A surface that sets charged side chains beside exposed hydrocarbon and loop backbone poses a mixed chemical problem: a binder must cover the nonpolar patches while finding partners for the polar groups it shields from water. The surface here belonged to a Legionellaceae protein annotated as a multifunctional nucleotidyltransferase/glutamate-rich protein GrpB/ribosomal protein alanine acetyltransferase, possibly one domain of it. The binder was a 121-residue nanobody, numbered sequentially along its chain. All structures were computer models, and all binding effects were predicted from them rather than measured.

Target sequence: MNSNNDDFKIETQRLVLRPFNFEDLDAFSLICSDPKVMRFIGDGQPLDKETVRERMESWITSYEEQGFGLLALTLKENGKFLGFCGLMPQVVDGESYIELGYRLDSAFWGQGIASEAAKAVRDFAFKQLGLTHLISIIQVDNLASKKVAQNIGMDHLKRTHFKDVLVDVYFMKPNIFLDKNDNN

Starting nanobody, the first lead: EVQLVESGGGTVQPGGSLRLSCEVSGTISSIKLMGWDRQAPGKQRELVATIFDSGSTIYADSVKGRFAISRDKDKNTVYLEMNNLKPEDTAVYYCDVVGRRPGSGSLLDSWGQGTQVTVSS

Predicted starting complex, target first:
């Protein structure tokens, strides 16, 4: 029985987003060991390989159960693993949302890759999955991630605590996305 | 099909108040959120306020504490109470809805023709 979509992918100009597989563990572990990458994630500490493995297994299982999730982000040219971009259910201040999130190898920062991936996931979320909204949850000093949220059409919603960390929450609806792009 | 009819716009002096309303009619099986966006001359459309089916509310920073969104679920009507209005609030205000079509459950998002709010100094 084929219970999943093993050939599922989202393609952009430079990128391929696909489900995680266990062969991604070594590359993903290296990214999560980088203090620069992890500075504004969770408690700001790098992750050990066992923690990364557990999270990646959880994300693979969650994707299989829900039909969406965090996707491995790879370079189209050669398949190099760059990080992830995708969708995750979240509860913020007692309300359920779908978060768009991403994490990128620091070697590939400053090239518009996070925005390119986030735009593709945004479009997939609204056009294929029919989601009614998206958020991004961003630590208050993570200016780069806030820029990505703004680039894909999100507006600042509120500042609050999430998992004991002060964050800014960004939000968008499907019709805001369509109208803002048409007016530019 | 779905229709949204806004009303309550007008001209007011700075510091004044207005109440906008918008009634949603037509074929929709569930409404997940309703809200108000606005567009001032020469600017992009921006979010003003959103209310979820849970009753939770979202406001743009520029209107927080001055505007209040509410909903009458029985009438599929959303309201925007606008207080302490400022010249920068001058815009066309659009009502919108996001929900699902009956049967298919496909995403439905729609908006009205807008109502003008003018805050003259």
């Amino acid at each position: 029985m084929n219970s999943n979509n093993d050939d599922f992918k989202i393609e952009t100009q430079r990128l391929v987003l696909r489900p995680f597989n266990f062969e991604d563990l070594d590359a993903f572990s290296l990214i999560c060991s980088d203090p620069k990458v992890m500075r504004f994630i969770g408690d700001g500490q790098p992750l050990d390989k066992e923690t990364v493995r557990e999270r990646m297994e959880s994300w693979i299982t969650s994707y299989e159960e829900q039909g969406f999730g965090l996707l491995a982000l790879t370079l189209k040219e050669n398949g190099k693993f760059l990080g992830f971009c995708g969708l995750m259910p979240q509860v913020v201040d007692g309300e359920s949302y779908i978060e768009l999130g991403y994490r990128l190898d620091s070697a590939f920062w400053g090239q518009g890759i996070a925005s390119e991936a986030a735009k593709a996931v945004r479009d997939f979320a609204f056009k294929q999955l029919g989601l009614t909204h998206l958020i991004s949850i961003i630590q208050v000093d993570n200016l780069a991630s806030k820029k990505v949220a703004q680039n894909i059409g999100m507006d600042h919603l509120k500042r609050t605590h999430f998992k004991d960390v002060l964050v800014d929450v960004y939000f968008m609806k499907p019709n805001i996305f369509l109208d803002k792009n048409d007016n530019n | 099909e779905v229709q949204l009819v806004e009303s309550g716009g007008g001209t007011v002096q700075p510091g004044g108040s207005l109440r906008l309303s918008c009634e949603v009619s037509g074929t929709i099986s569930s409404i997940k959120l309703m809200g108000w966006d606005r567009q001032a001359p020469g600017k992009q459309r921006e979010l003003v306020a959103t209310i979820f089916d849970s009753g939770s509310t979202i406001y743009a920073d520029s209107v927080k504490g001055r505007f209040a969104i509410s909903r009458d679920k029985d009438k599929n009507t959303v309201y925007l109470e606008m207080n302490n209005l400022k010249p920068e609030d001058t815009a066309v205000y659009y009502c919108d809805v996001v929900g699902r079509r009956p049967g298919s459950g496909s995403l439905l998002d729609s908006w009205g023709q807008g109502t003008q709010v003018t805050v003259s100094s």

Trial 1 combined G35I in CDR1 with D96Q in CDR3. G35 had grazed target K173, and D96 had formed a salt bridge with that lysine. When the pair was introduced into the current lead, predicted binding declined sharply, and it was discarded. No reliable pose emerged. Crowding by isoleucine and loss of the charge pair were both possible causes.

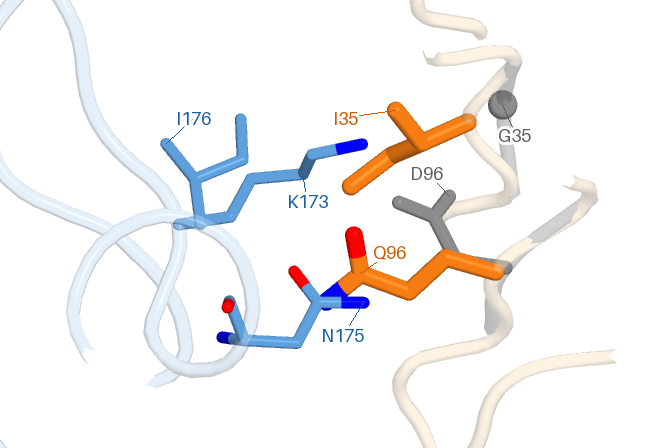
G35I/D96Q laid onto the earlier pose near target K173, N175 and I176, with old side chains gray, new ones orange and target residues blue. These views use one predicted model apiece and draw its polar contacts as dashes; a bond that most other predictions lack is treated as absent in the text.

Trial 2 tested G35A/F52Y/L107G. G35 lay at the edge of target K173, F52 in CDR2 rested on target F171, and L107 in CDR3 on target P174. According to the structural model, the set greatly decreased binding, and the lead was unchanged. The variant could not be placed with confidence. A second substitution of G35 in a failed variant hinted at limited room there, but neither was tested alone.

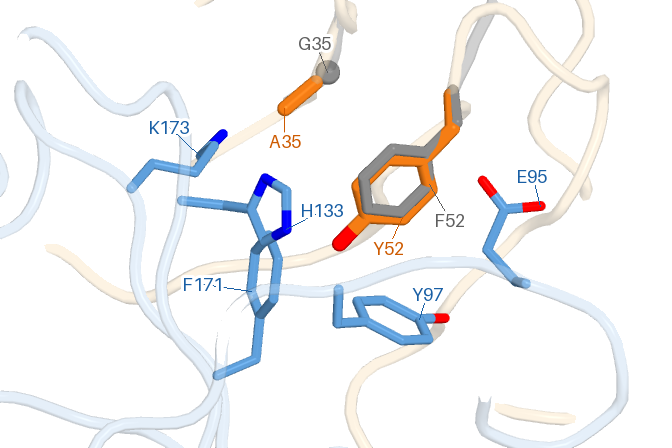
G35A and F52Y superimposed on the earlier pose, with target E95, Y97, H133, F171 and K173.

Trial 3 made L33M/I58N. L33 in CDR1 had leaned against target K173, and I58 in CDR2 had covered target L157 and F171. The predicted verdict was much worsened binding, so neither mutation was kept. No dependable pose was found. An amide would plausibly cover those two hydrophobic residues poorly, although methionine may have contributed.

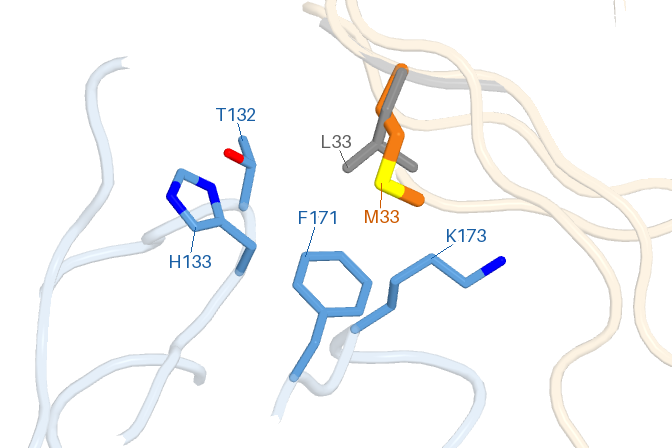
L33M laid onto the earlier pose beside target T132, H133, F171 and K173.

Trial 4, I58D/D96G, replaced both the isoleucine over target L157 and F171 and the aspartate paired with target K173. Put simply, this binder was expected to stick far less tightly, and it was set aside. Its placement was uncertain. A carboxylate is costly to bury against hydrocarbon, and glycine offers lysine no side-chain partner, so either change could have been responsible.

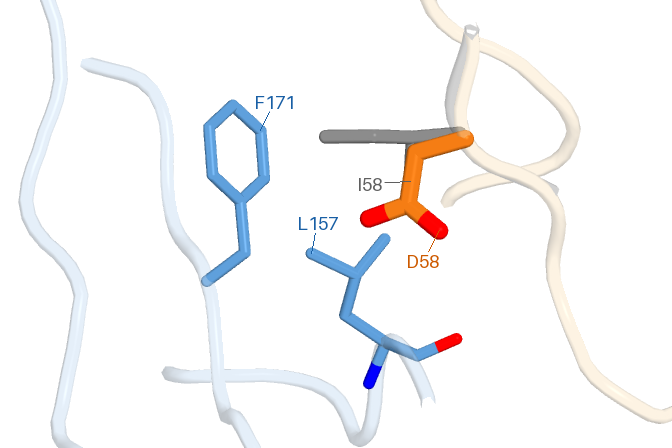
I58D superimposed on the earlier pose, facing target L157 and F171.

Trial 5 introduced T50Q/Y59W in CDR2. T50 had only brushed target F171 and K173, and Y59 had brushed target L157. With these in the current lead, modelled binding was severely weakened, and both were dropped. No trustworthy pose resulted. Both replacements were larger, so the light original contacts may not have signified spare room.

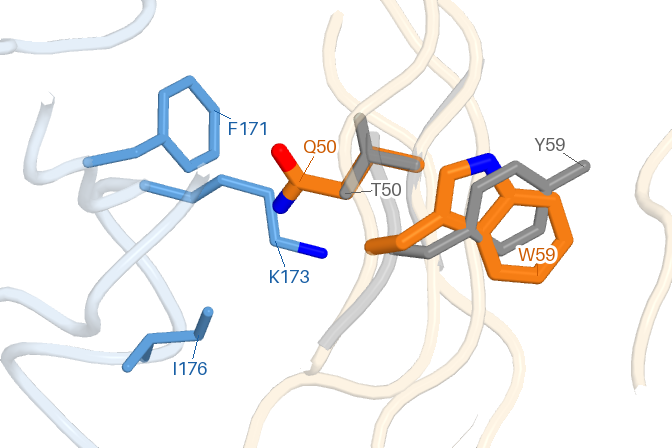
T50Q/Y59W laid onto the earlier pose, with target F171, K173 and I176.

Trial 6 examined D96S/D109G in CDR3. D96 held its salt bridge to target K173, while D109 lay against target P174 and N175 and hydrogen-bonded to the N175 backbone. The pair, when placed in the current lead, shifted predicted binding unfavorably and was not retained. S96 hydrogen-bonded to K173, but G109 merely grazed target I176, and binder W111 lost its packing on N175. Thinner coverage of this target loop was a plausible cause, though serine's share was unknown.

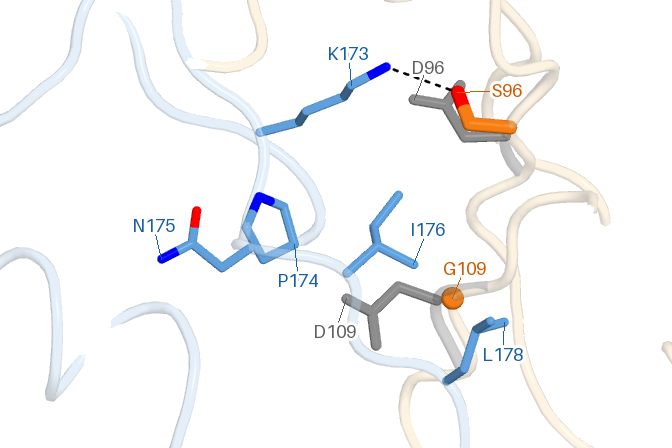
D96S/D109G beside target K173, P174, N175, I176 and L178.

Trial 7 made D96N alone, again altering the salt-bridge partner of target K173. When it was introduced, predicted binding held roughly steady, and the starting design remained the lead. N96 hydrogen-bonded to K173, while the D109 hydrogen bond and W111 packing with target N175 disappeared. A neutral partner therefore seemed sufficient at position 96, perhaps because framework D37 of the binder also paired with the lysine.

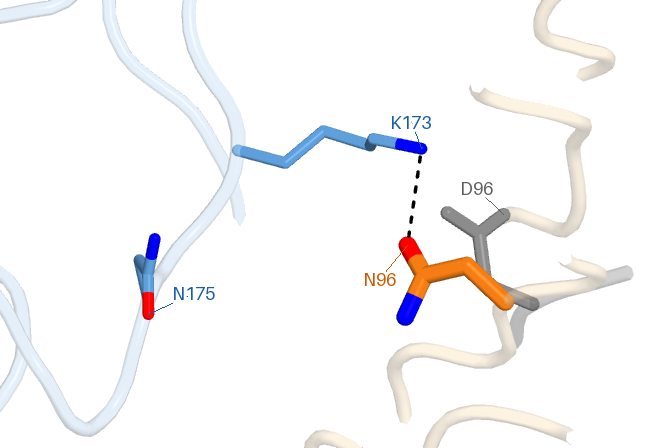
D96N with target K173 and N175.

Trial 8 tested K32G/S56H/D96N. K32 in CDR1 had rested on target T132, S56 in CDR2 had hydrogen-bonded to target E95, and D96 had paired with target K173. According to the model, the combination increased binding, and it became the current lead. H56 packed against E95 and hydrogen-bonded to target Y97, N96 both bonded to and packed on K173, and G32 scarcely reached T132. Binder W111 again left target N175. Since D96N alone had been neutral, the gain probably involved the other mutations. Histidine's ring, offering both surface and a hydrogen bond, was an attractive explanation, but removal of the lysine could also have helped.

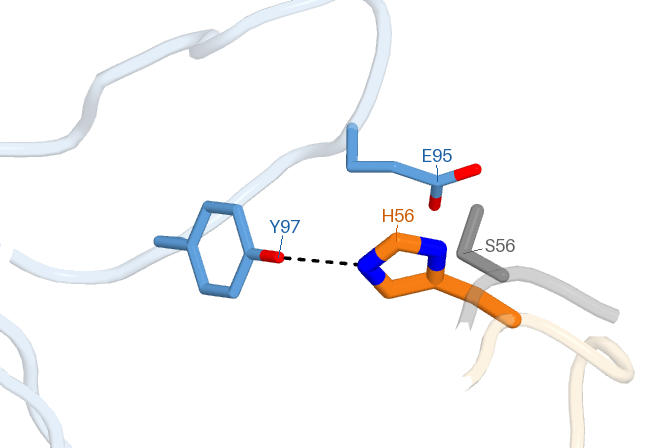
S56H with target E95 and Y97.

Trial 9 applied I58V/L107F. In the new lead, I58 covered target L157 and F171, and L107 touched target F126, G130 and P174. The computed verdict was worsened binding, and the lead stood. V58 kept both partners, whereas F107 kept G130 and P174 but lost F126. New contacts from binder T50 to target K173 and binder W111 to target I176 evidently did not compensate. Valine may have covered its patch less fully, or the phenyl ring may have fitted less well than leucine.

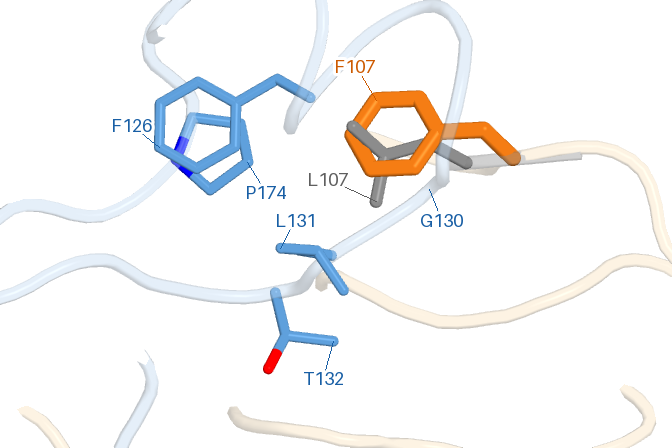
L107F among target F126, G130, L131, T132 and P174.

Trial 10 made G103R at a CDR3 position with no persistent target contact. In plain terms, the binder was predicted to stick about as before, and the mutation was not adopted. R103 found no steady partner either, which probably explained the indifference. Elsewhere, binder R100 gained a hydrogen bond to the target L129 backbone, and binder L47 lost its backbone hydrogen bond to target D155.

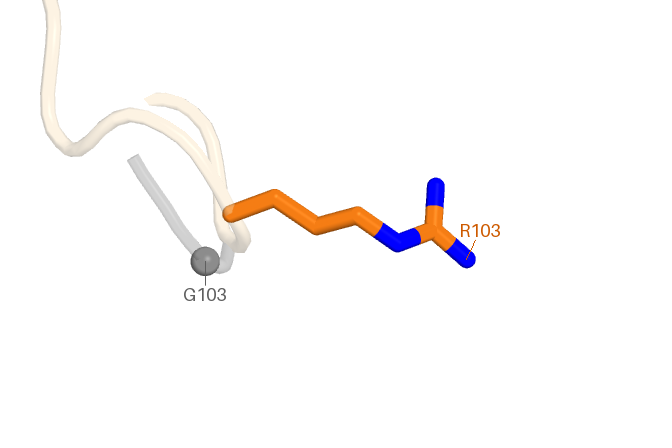
G103R, with no target residue close enough to be drawn.

Trial 11 combined H56Y/L107V. H56 had engaged target E95 and Y97, and L107 had contacted target F126, G130 and P174. When these entered the current lead, predicted binding was greatly weakened, and they were rejected. No credible pose was obtained. Tyrosine may have been too long to reproduce histidine's hydrogen bond, but valine's effect could not be separated.

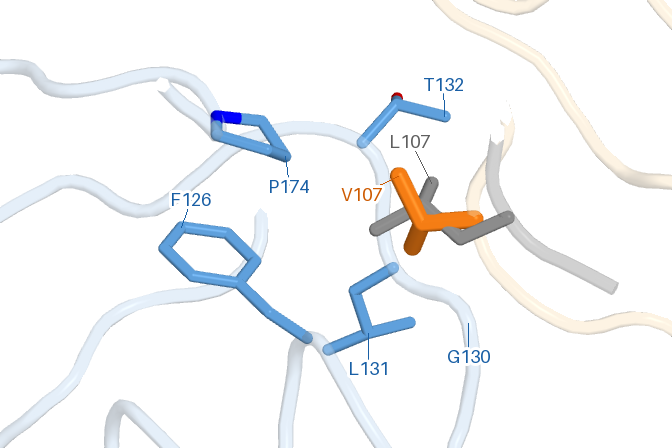
L107V with target F126, G130, L131, T132 and P174.

Trial 12 introduced L33K/I58P/L107A. L33 had packed against target T132 and K173, I58 against target L157 and F171, and L107 against target F126, G130 and P174. The set left predicted binding about where it was and was not carried forward. The pose, however, was different. Binder K33 formed a salt bridge with target D105, packed on target A107 and approached the like charge of target K80. Binder P58 met target L30, while binder A107 packed on target F108 and made a backbone hydrogen bond to target Q111. The tie thus described another interface and did not show that the original site tolerated these mutations.

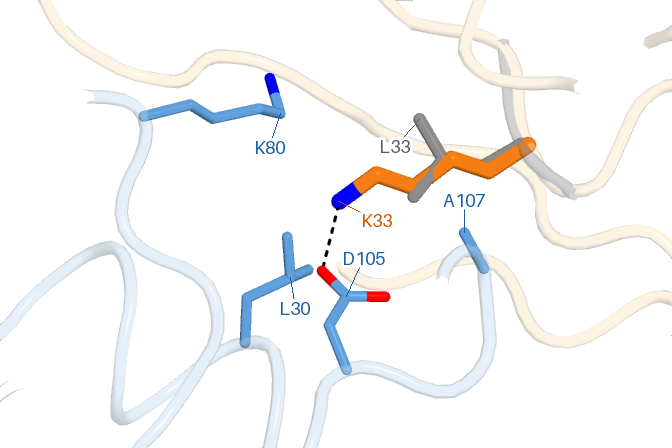
L33K with the old binder laid onto the new pose, near target L30, K80, D105 and A107.

Trial 13 tested P102A/D109A in CDR3. P102 had no lasting target contact, and D109 rested on target P174. When both were introduced, predicted binding improved, and the variant became the current lead. A102 remained out of contact, and A109 preserved the P174 packing. Binder R45 gained a salt bridge to target D155 and binder T50 a hydrogen bond to target K173, although binder D37 came near the like-charged D155. Binder L33, L47 and L107 lost their contacts with target K173, D155 and P174, respectively. Alanine may have kept the useful packing, which G109 had lacked, without a carboxylate to desolvate. Replacing proline could equally have let the loop settle differently.

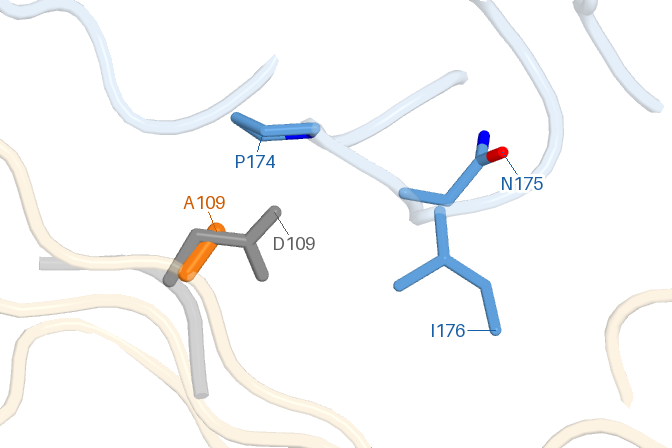
D109A beside target P174, N175 and I176.

Trial 14 made L107P alone, at a leucine that now touched target F126 and T132. The structural model indicated increased binding, and this variant took over as the current lead. P107 packed on target G130. Binder R100 traded its packing and hydrogen bond at G130 for a hydrogen bond to the target L129 backbone, and binder L33 left target H133. The contacts alone did not explain the gain. Proline may have stiffened CDR3 in a suitable shape, something the glycine, alanine, valine and phenylalanine tried there would not have done as effectively.

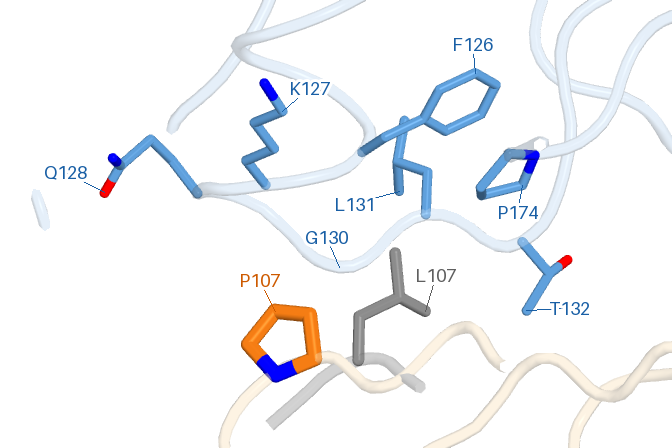
L107P with target F126, K127, Q128, G130, L131, T132 and P174.

Trial 15 tested G32Y/N96D/P107L. G32 had skimmed target T132, N96 had hydrogen-bonded to target K173, and P107 had rested on target G130. The predicted verdict was much worsened binding, and the lead was retained. Y32 packed on T132, D96 restored the salt bridge and L107 touched G130, but the pose shifted. Binder L33 lost target T132, binder F52 lost target H133, and binder R100 lost the target L129 backbone. Reversing L107P probably cost something, and bulky tyrosine may have displaced the binder further.

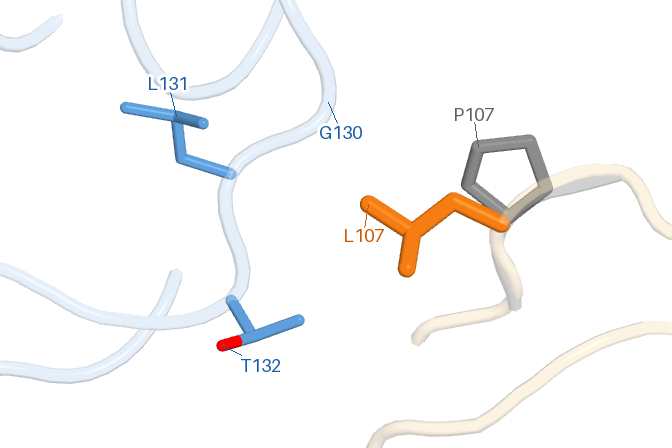
P107L with the old binder laid onto the new pose, near target G130, L131 and T132.

The best design overall came from trial 14 and carried K32G/S56H/D96N/P102A/L107P/D109A. Its predicted binding was far better than that of the start, and its interface was modelled with confidence.

Final sequence: EVQLVESGGGTVQPGGSLRLSCEVSGTISSIGLMGWDRQAPGKQRELVATIFDSGHTIYADSVKGRFAISRDKDKNTVYLEMNNLKPEDTAVYYCNVVGRRAGSGSPLASWGQGTQVTVSS

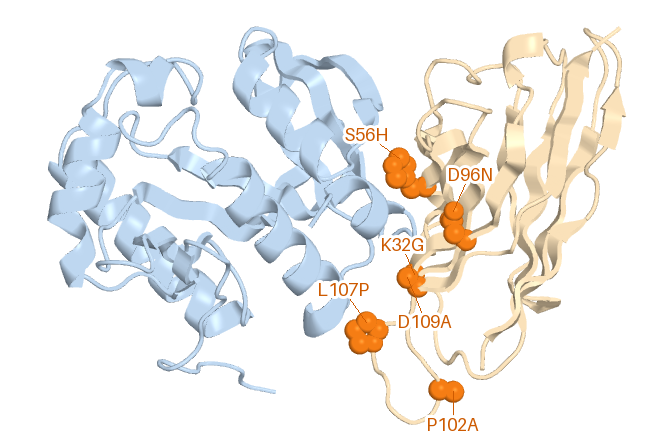
The final complex, with the target pale blue, the binder pale orange and side chains that differ from the start as orange spheres.

The predictions favored a binder that surrounded target K173 with polar partners: acidic D37 and neutral T50 and N96, with no need for a charge at 96. Hydrophobic L47, F52 and I58 covered target F171, with I58 also reaching L157. H56 met target E95 and Y97, and basic R45 paired with target D155 while packing on F177. Along the target loops, the favored arrangement put nonpolar L33 and V98 on T132, V98 and small A109 on P174, W111 on N175 and I176, and R100 at the L129 backbone. Proline at binder position 107, against target G130, was the only gain isolated by a single mutation.

The predictions disfavored variants with polar residues at binder position 58, larger side chains at 35 or at 50 and 59, tyrosine at 32 or 56, or glycine at 109, although each was tested only alongside other mutations. Arginine at 103, away from the target, brought no predicted benefit.